Single and paired edits to a minibinder against archaeal Alba

The starting design was an 80-residue helical minibinder, modelled with its second and third helices against a largely helical surface of Alba, an archaeal DNA/RNA-binding protein.

Target sequence: MDVEHAKKEKVSKNSENTVFVGNKPLMSYVTSTVMQLKTVPEVTIKARGKFISKAVDITEVIRKRFLKEQIPEIKEIKIGTEEYSQDSRQIKVSTIDIILANRA

Starting binder sequence: NRMTEAEAVAFLREQAPKLAEVVPEEMAQEFRAVHLRFHKRFGGRIPAEWFKKNVRELVEKYKEYAREMEAEEEGEEAAQ

A model of the two together, with the target as the first chain:
């Protein structure tokens, strides 16, 4: 398994190309995503649980109101479940990854 | 000719009054915070002029967005 070569690209790009949706104002995530798209070909908007609808809102604001001249493509939408332990309890939460990519 | 964190803070403070005339103060403060976080992550790998140019462009986009939202609110109120 050629882990080091493939992992180098994955490790170096994951946190830089991902916007994690939380409690900040919607425009914080819009701005962060737009700025990152100026440096990388694609950005992932990642959200968990109650923030999933907010991730969709962020995507729509970017594509319909902010980048109207060069609308980024929704390359992929992935949904899933993450599990983690909190206070010795196993918690499951729904997730979404929305991958926005520049055309050209 | 990269921009230091102190220089980024100073530059962003120059942009804030331009935004505050058009958007709520909370939005102007968040704009500044987002760009400082961006600079912390990427500032060592981007030219200072690139950062300034793109921030200025987003200031104009924010103003445009704010005016669009205000016009939509006025239109909805008038329709009622």
């Amino acid at each position: 398994m050629d882990v080091e070569h493939a992992k180098k690209e994955k490790v170096s790009k994951n946190s830089e190309n991902t916007v994690f949706v939380g409690n900040k104002p919607l425009m914080s995530y819009v701005t962060s995503t737009v700025m990152q798209l100026k440096t990388v070909p694609e950005v992932t908007i990642k959200a968990r649980g109650k923030f999933i609808s907010k991730a969709v809102d962020i995507t729509e604001v970017i594509r319909k109101r902010f980048l109207k001249e060069q609308i980024p493509e929704i390359k992929e939408i992935k949904i899933g479940t993450e599990e983690y332990s909190q206070d010795s309890r196993q918690i499951k939460v729904s997730t979404i990854d929305i991958i926005l990519a520049n055309r050209a | 000719n990269r921009m230091t964190e102190a220089e980024a803070v100073a530059f962003l403070r120059e942009q804030a009054p331009k935004l505050a005339e058009v958007v709520p103060e909370e939005m102007a403060q968040e704009f500044r915070a987002v760009h400082l976080r961006f600079h912390k992550r990427f500032g060592g790998r981007i030219p200072a002029e690139w950062f300034k140019k793109n921030v200025r462009e987003l200031v104009e986009k924010y103003k445009e967005y704010a005016r669009e939202m205000e016009a939509e609110e006025e239109g909805e109120e008038a329709a009622q």

The binder's Val34, His35, Phe38, Phe51 and Leu58 covered the target helix around Thr31 and Met35, while its Tyr62 and Tyr65 lay against target Met27 and Phe66. Salt bridges reached target Lys38, Arg65 and Lys68. All structures and outcomes here were computed, not measured in an assay. Each trial edited the best binder so far, called the working design, and was compared with it.

Trial 1 combined p.Glu30Pro and p.Glu72Tyr, and the variant was predicted to bind worse than the working design. Binder Glu30 had touched target Pro25 and hydrogen-bonded to target Ser28, while binder Glu72 had paired with target Arg65. The variant could not be placed reliably. Proline may have disturbed helix 2, but the two effects were not separable.

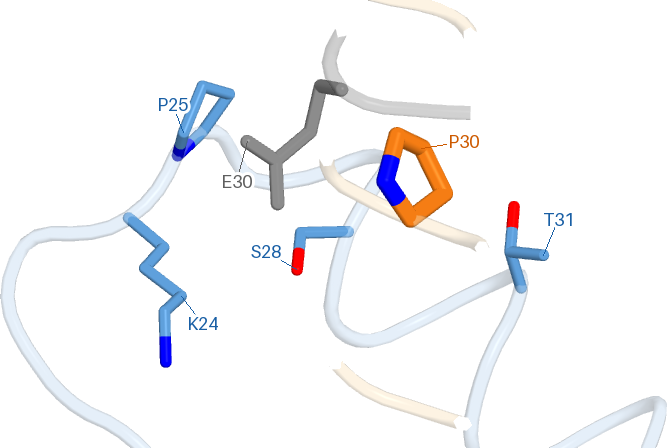
Edit p.Glu30Pro, overlaid on the earlier design's pose near target Pro25 and Ser28, with the old side chain gray, the new one orange and target residues blue. Here and below, any dashes link polar atoms that lie close in one sampled model; the discussion ignores those that don't recur across predictions.

Trial 2 assessed p.Met27Arg in helix 2; the binder was predicted to underperform the working design by a wide margin. The methionine had only grazed the target's own Met27, and the variant had no dependable pose. A charge may have been poorly suited to this nonpolar spot.

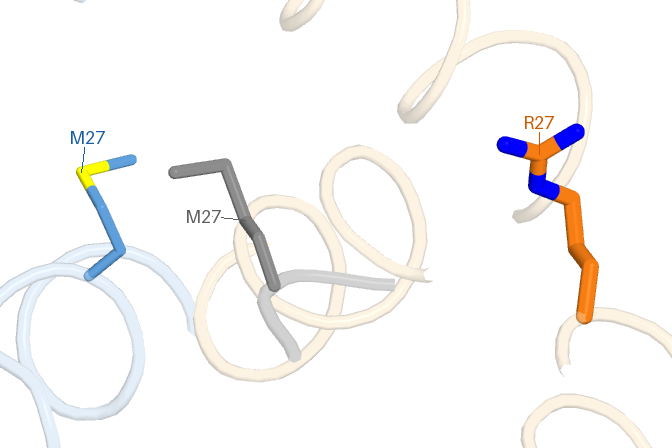
Edit p.Met27Arg, overlaid on the earlier design's pose beside target Met27.

After p.Gln15Glu in trial 3, the modelled interface was plausibly as stable as before. Neither side chain at this helix 1 position made lasting contact with the target.

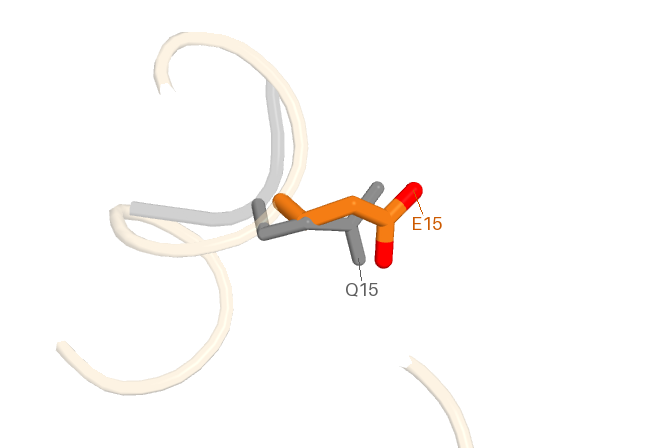
Edit p.Gln15Glu, with no target residue close enough to draw.

In trial 4, the p.Glu57Gln variant was predicted to bind about as well as the working design. A salt bridge from helix 3 to target Lys38 dwindled to a faint contact, suggesting that this charge pair contributed little.

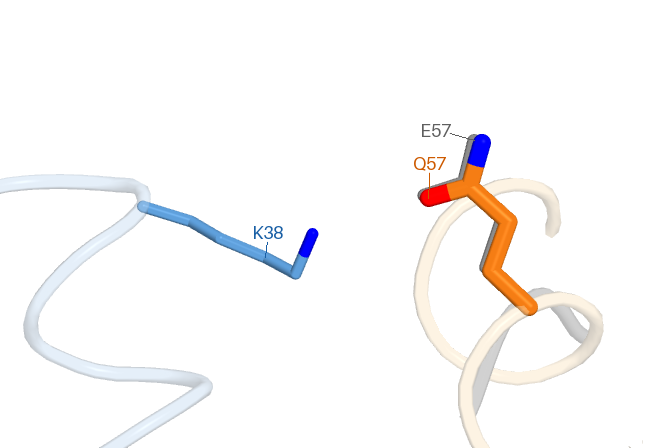
Edit p.Glu57Gln beside target Lys38.

Trial 5 assessed p.His35Asn with p.Phe42Tyr in helix 2; computed performance matched the working design. Binder His35 had rested on target Met35, whereas asparagine only brushed it and target Thr31. Binder position 42 stayed marginal, near target Gln36, and binder Leu58 gained contact with target Thr31. Neither edit was kept.

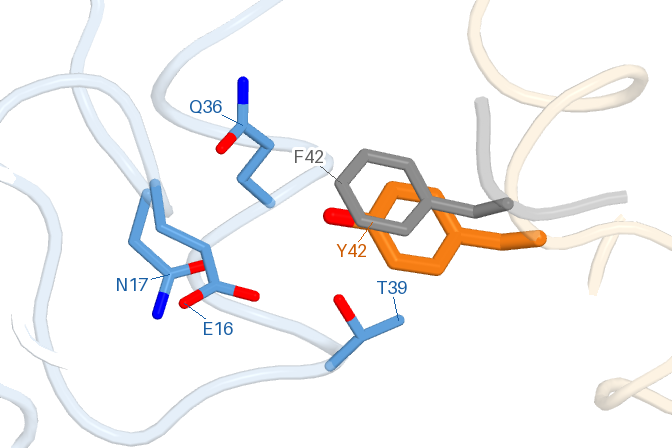
Edit p.Phe42Tyr near target Glu16, Asn17, Gln36 and Thr39.

After p.Phe38Ile and p.Lys61Gln in trial 6, the modelled interface was plausibly less stable. Binder Phe38 had covered target Met35, Gln36 and Thr39, and binder Lys61 had lain against target Phe66 and hydrogen-bonded to its backbone. No reliable pose emerged, and the loss could not be assigned to either edit.

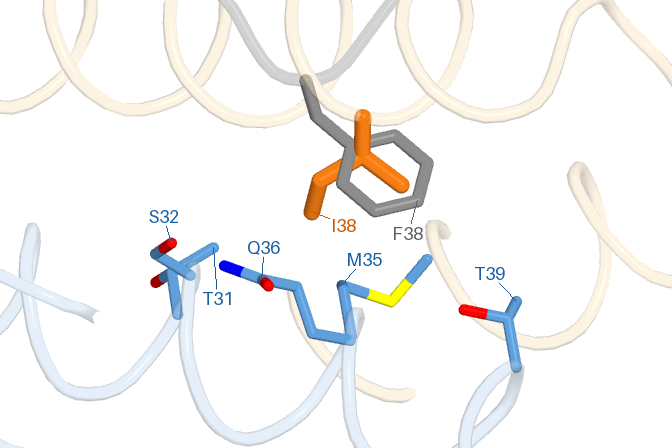
Edit p.Phe38Ile near target Met35, Gln36 and Thr39.

Trial 7 paired p.Val34Thr with p.His35Leu in helix 2, and the variant was predicted to bind far better than the working design. Threonine kept valine's packing against target Thr31 and Ser32 and added a hydrogen bond to target Ser28. Leucine touched target Thr31 as well as Met35. Binder Phe31 and Leu58 also settled against target Thr31, while binder Tyr62 lost its hydrogen bonds to that residue and to the backbone of target Met27. Fuller nonpolar packing beside a small polar partner may explain the gain, though neither edit was isolated. Both entered the working design.

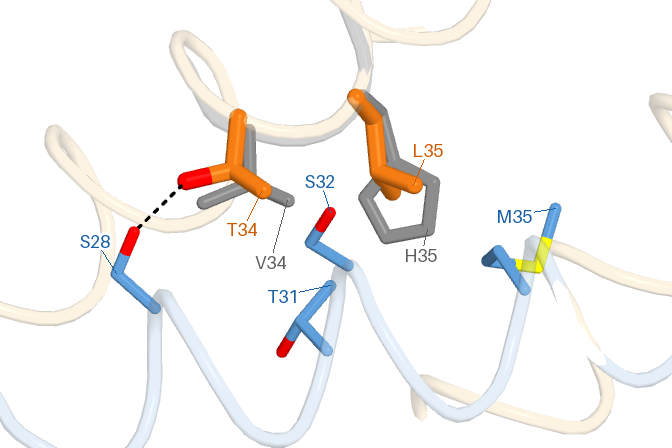
Edits p.Val34Thr and p.His35Leu beside target Ser28, Thr31, Ser32 and Met35.

Trial 8 assessed p.Glu70Asn in helix 3; the binder was predicted to outperform the working design, and the edit was carried forward. Neither residue engaged the target steadily, so the contacts did not explain the gain.

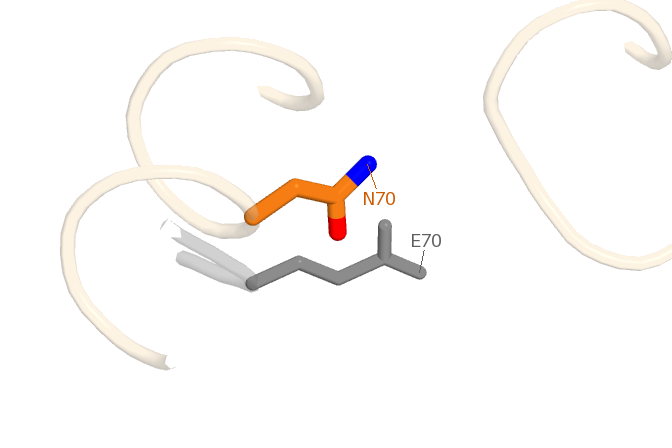
Edit p.Glu70Asn, with no target residue close enough to draw.

After p.Phe38Leu in trial 9, the modelled interface was plausibly less stable. Leucine still reached target Met35 and Gln36 and added target Ser32. The broad, flat ring probably fitted this surface better than a branched side chain.

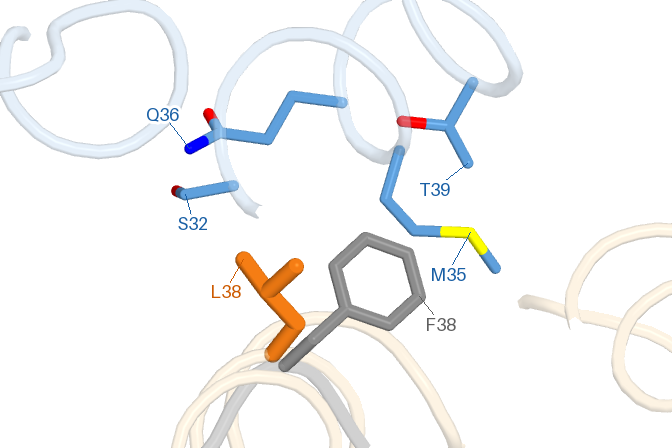
Edit p.Phe38Leu near target Ser32, Met35, Gln36 and Thr39.

In trial 10, the p.Arg37Glu variant was predicted to bind about as well as the working design. The helix 2 arginine had leaned on target Lys24 despite their like charges. Glutamate formed no lasting contact, so charge reversal yielded no salt bridge. Arginine was retained.

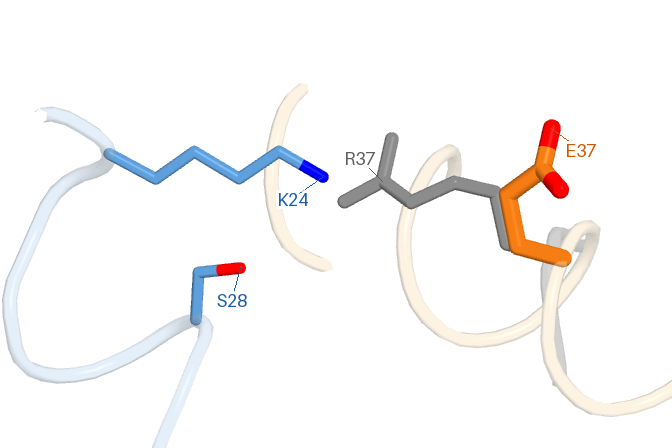
Edit p.Arg37Glu near target Lys24 and Ser28.

Trial 11 assessed p.Arg41Leu in helix 2; computed performance was similar to the working design, which stayed unchanged. A hydrogen bond to the backbone of target Glu16 gave way to a glancing contact with target Ser15. Binder Phe42 gained packing against target Glu16 and Thr39, which may have compensated.

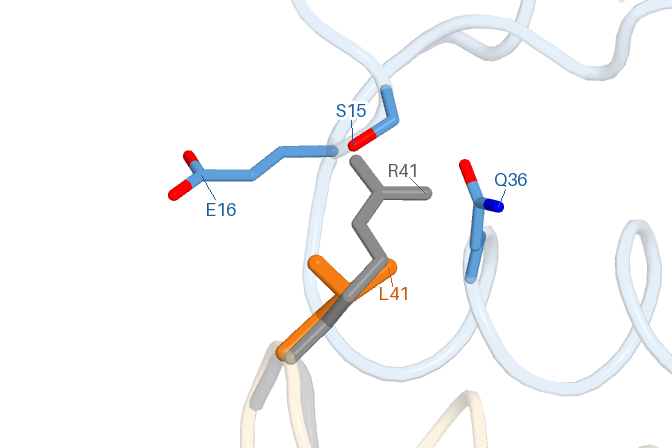
Edit p.Arg41Leu near target Ser15, Glu16 and Gln36.

After p.Tyr65Asn in trial 12, the modelled interface was plausibly much less stable. The helix 3 tyrosine had spanned target Met27, Val61, Arg65 and Phe66, and asparagine reached only Arg65 of these. Binder Leu58 and Lys61 also lost packing. Hydrogen bonds regained by binder Lys61 and Tyr62 apparently could not replace the ring's coverage.

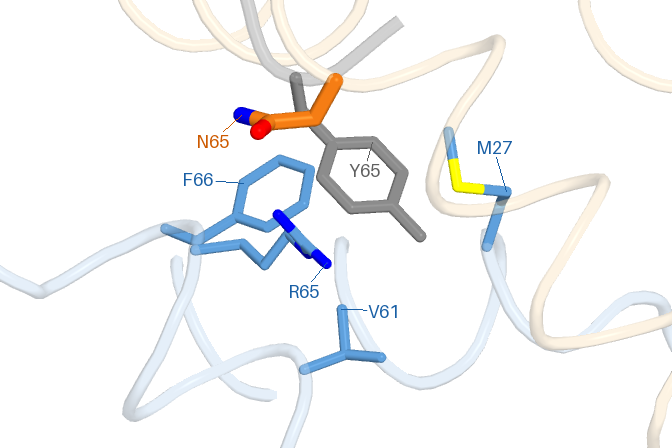
Edit p.Tyr65Asn near target Met27, Val61, Arg65 and Phe66.

In trial 13, the p.Met27Ile variant was predicted to bind far worse than the working design. The methionine by then rested on target Met27, whereas isoleucine met target Pro25 instead. Salt bridges gained elsewhere did not offset the change. Together with the arginine result, this suggested a need for a flexible, unbranched, nonpolar side chain.

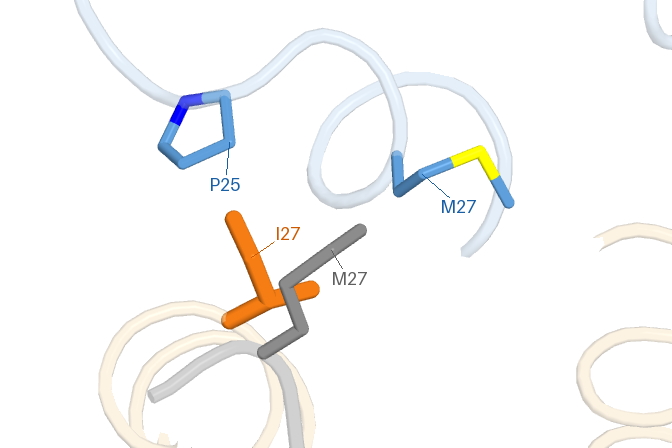
Edit p.Met27Ile near target Pro25 and Met27.

Trial 14 assessed p.Phe38Arg; the binder was predicted to fall far short of the working design. Arginine kept contact with target Gln36 but left target Met35, and binder Met27, Arg41 and Phe42 each lost a contact. As with leucine, the likely cost was the missing ring, here compounded by charge beside a nonpolar patch.

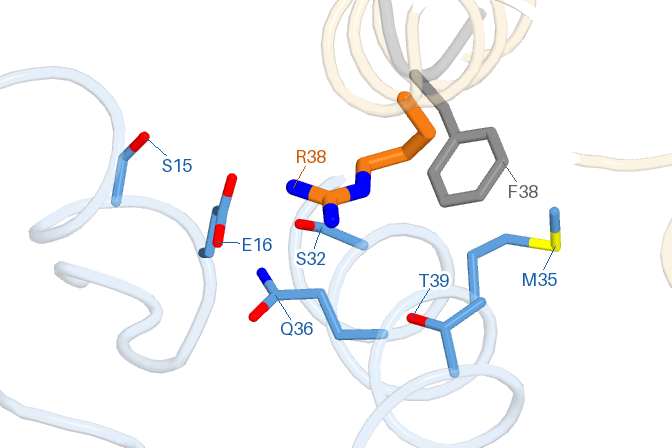
Edit p.Phe38Arg near target Ser32, Met35, Gln36 and Thr39.

After p.Phe31Leu and p.Glu72Gln in trial 15, the modelled interface was plausibly much less stable. Binder position 31 shifted its packing from target Thr31 to target Met27, and the salt bridge from binder position 72 to target Arg65 became a hydrogen bond. Binder Leu58 also left target Val34. Either edit, or both, could have been responsible.

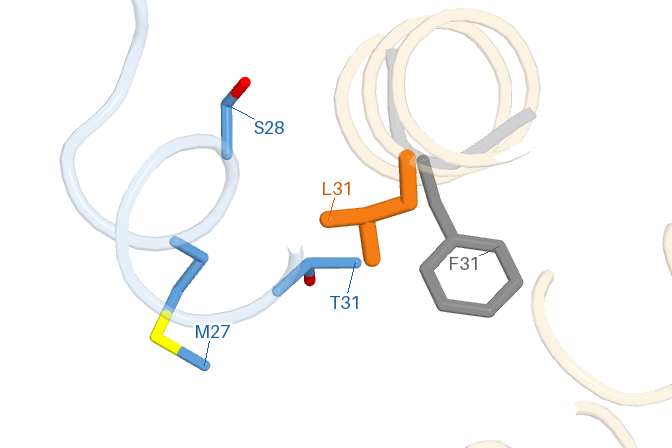
Edit p.Phe31Leu near target Met27, Ser28 and Thr31.

In trial 16, the p.Tyr65Gln variant was predicted to bind far worse than the working design. Glutamine hydrogen-bonded to the side chain and backbone of target Arg65 and still touched target Phe66, but missed target Met27 and Val61. As with asparagine, polar contacts seemed a poor substitute for aromatic packing.

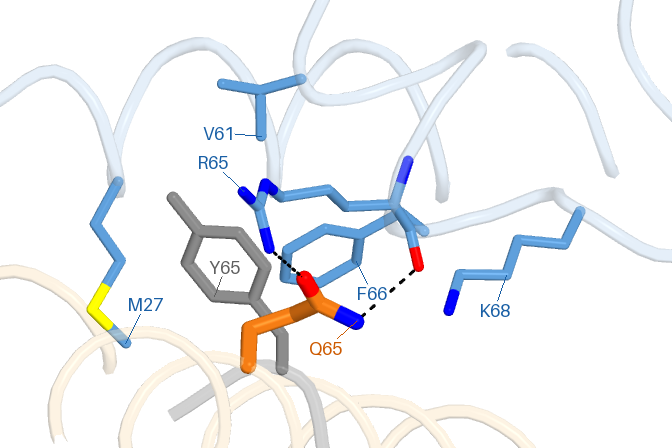
Edit p.Tyr65Gln near target Met27, Val61, Arg65 and Phe66.

Trial 17 assessed p.Lys61Met in helix 3; the binder was predicted to underperform the working design substantially. Methionine preserved the packing against target Phe66 and Leu67 and removed a like charge near target Lys38. The contacts therefore did not account for the loss.

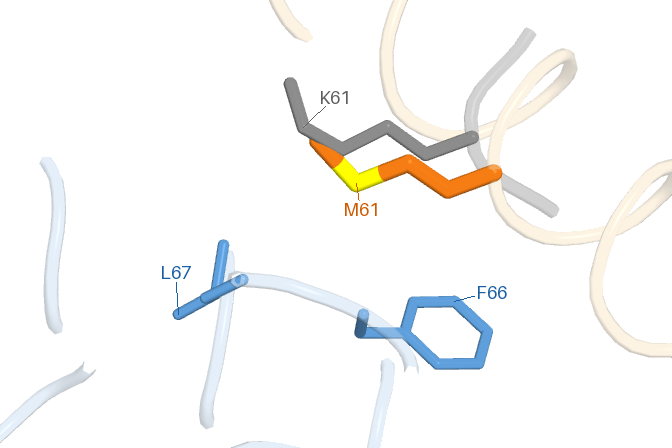
Edit p.Lys61Met beside target Phe66 and Leu67.

After p.Leu35Asn in trial 18, the modelled interface was plausibly much less stable. Leucine had packed against target Thr31 and Met35, which asparagine merely skimmed, and binder Lys61 lost contact with target Leu67. Asparagine had been tolerated in trial 5, but there it replaced histidine, in a paired edit. This loss suggested that leucine's nonpolar bulk mattered in the working design.

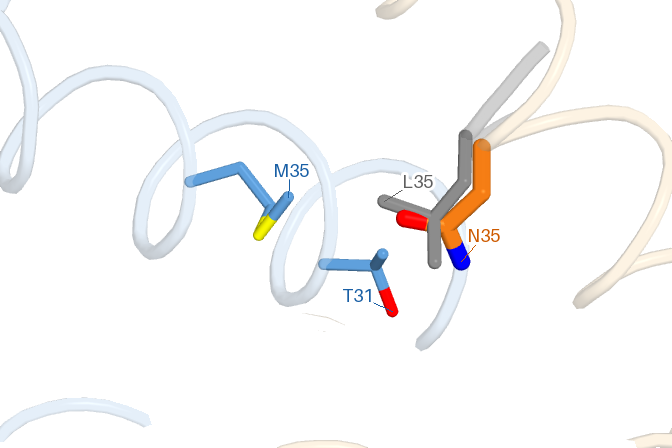
Edit p.Leu35Asn beside target Thr31 and Met35.

The best design overall carried p.Val34Thr, p.His35Leu and p.Glu70Asn. It was predicted to bind far better than the starting design, and its interface was modelled with confidence.

Final binder sequence: NRMTEAEAVAFLREQAPKLAEVVPEEMAQEFRATLLRFHKRFGGRIPAEWFKKNVRELVEKYKEYAREMNAEEEGEEAAQ

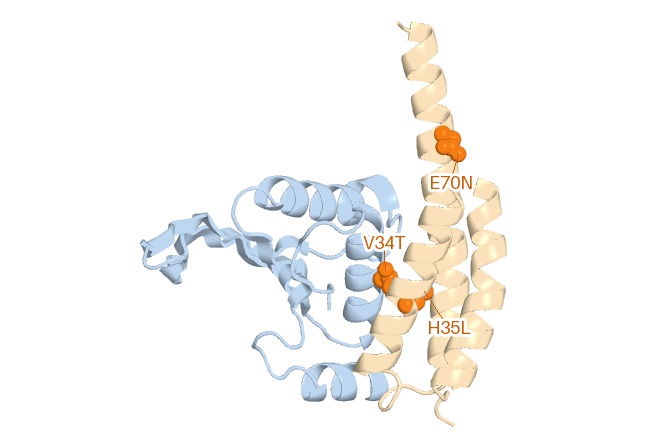
The final complex, with the target pale blue, the binder pale orange and side chains that differ from the start as orange spheres.

Overall, the predictions favored close nonpolar coverage of target Met27, Thr31, Met35 and Phe66. On the binder, this meant methionine at 27, leucine at 35 and aromatic rings at 38 and 65. Lysine at 61 and asparagine at 70 were also preferred, for reasons the contacts left open. Binder Thr34, which hydrogen-bonded to target Ser28, was supported only as part of a pair, as was retaining binder Glu30, Phe31 and Glu72. Binder positions 15, 37, 41 and 57 tolerated the one replacement tried at each. The predictions argued against charge or branching at binder position 27, a small polar residue in place of leucine at 35, and giving up the rings at 38 or 65, even in exchange for new hydrogen bonds.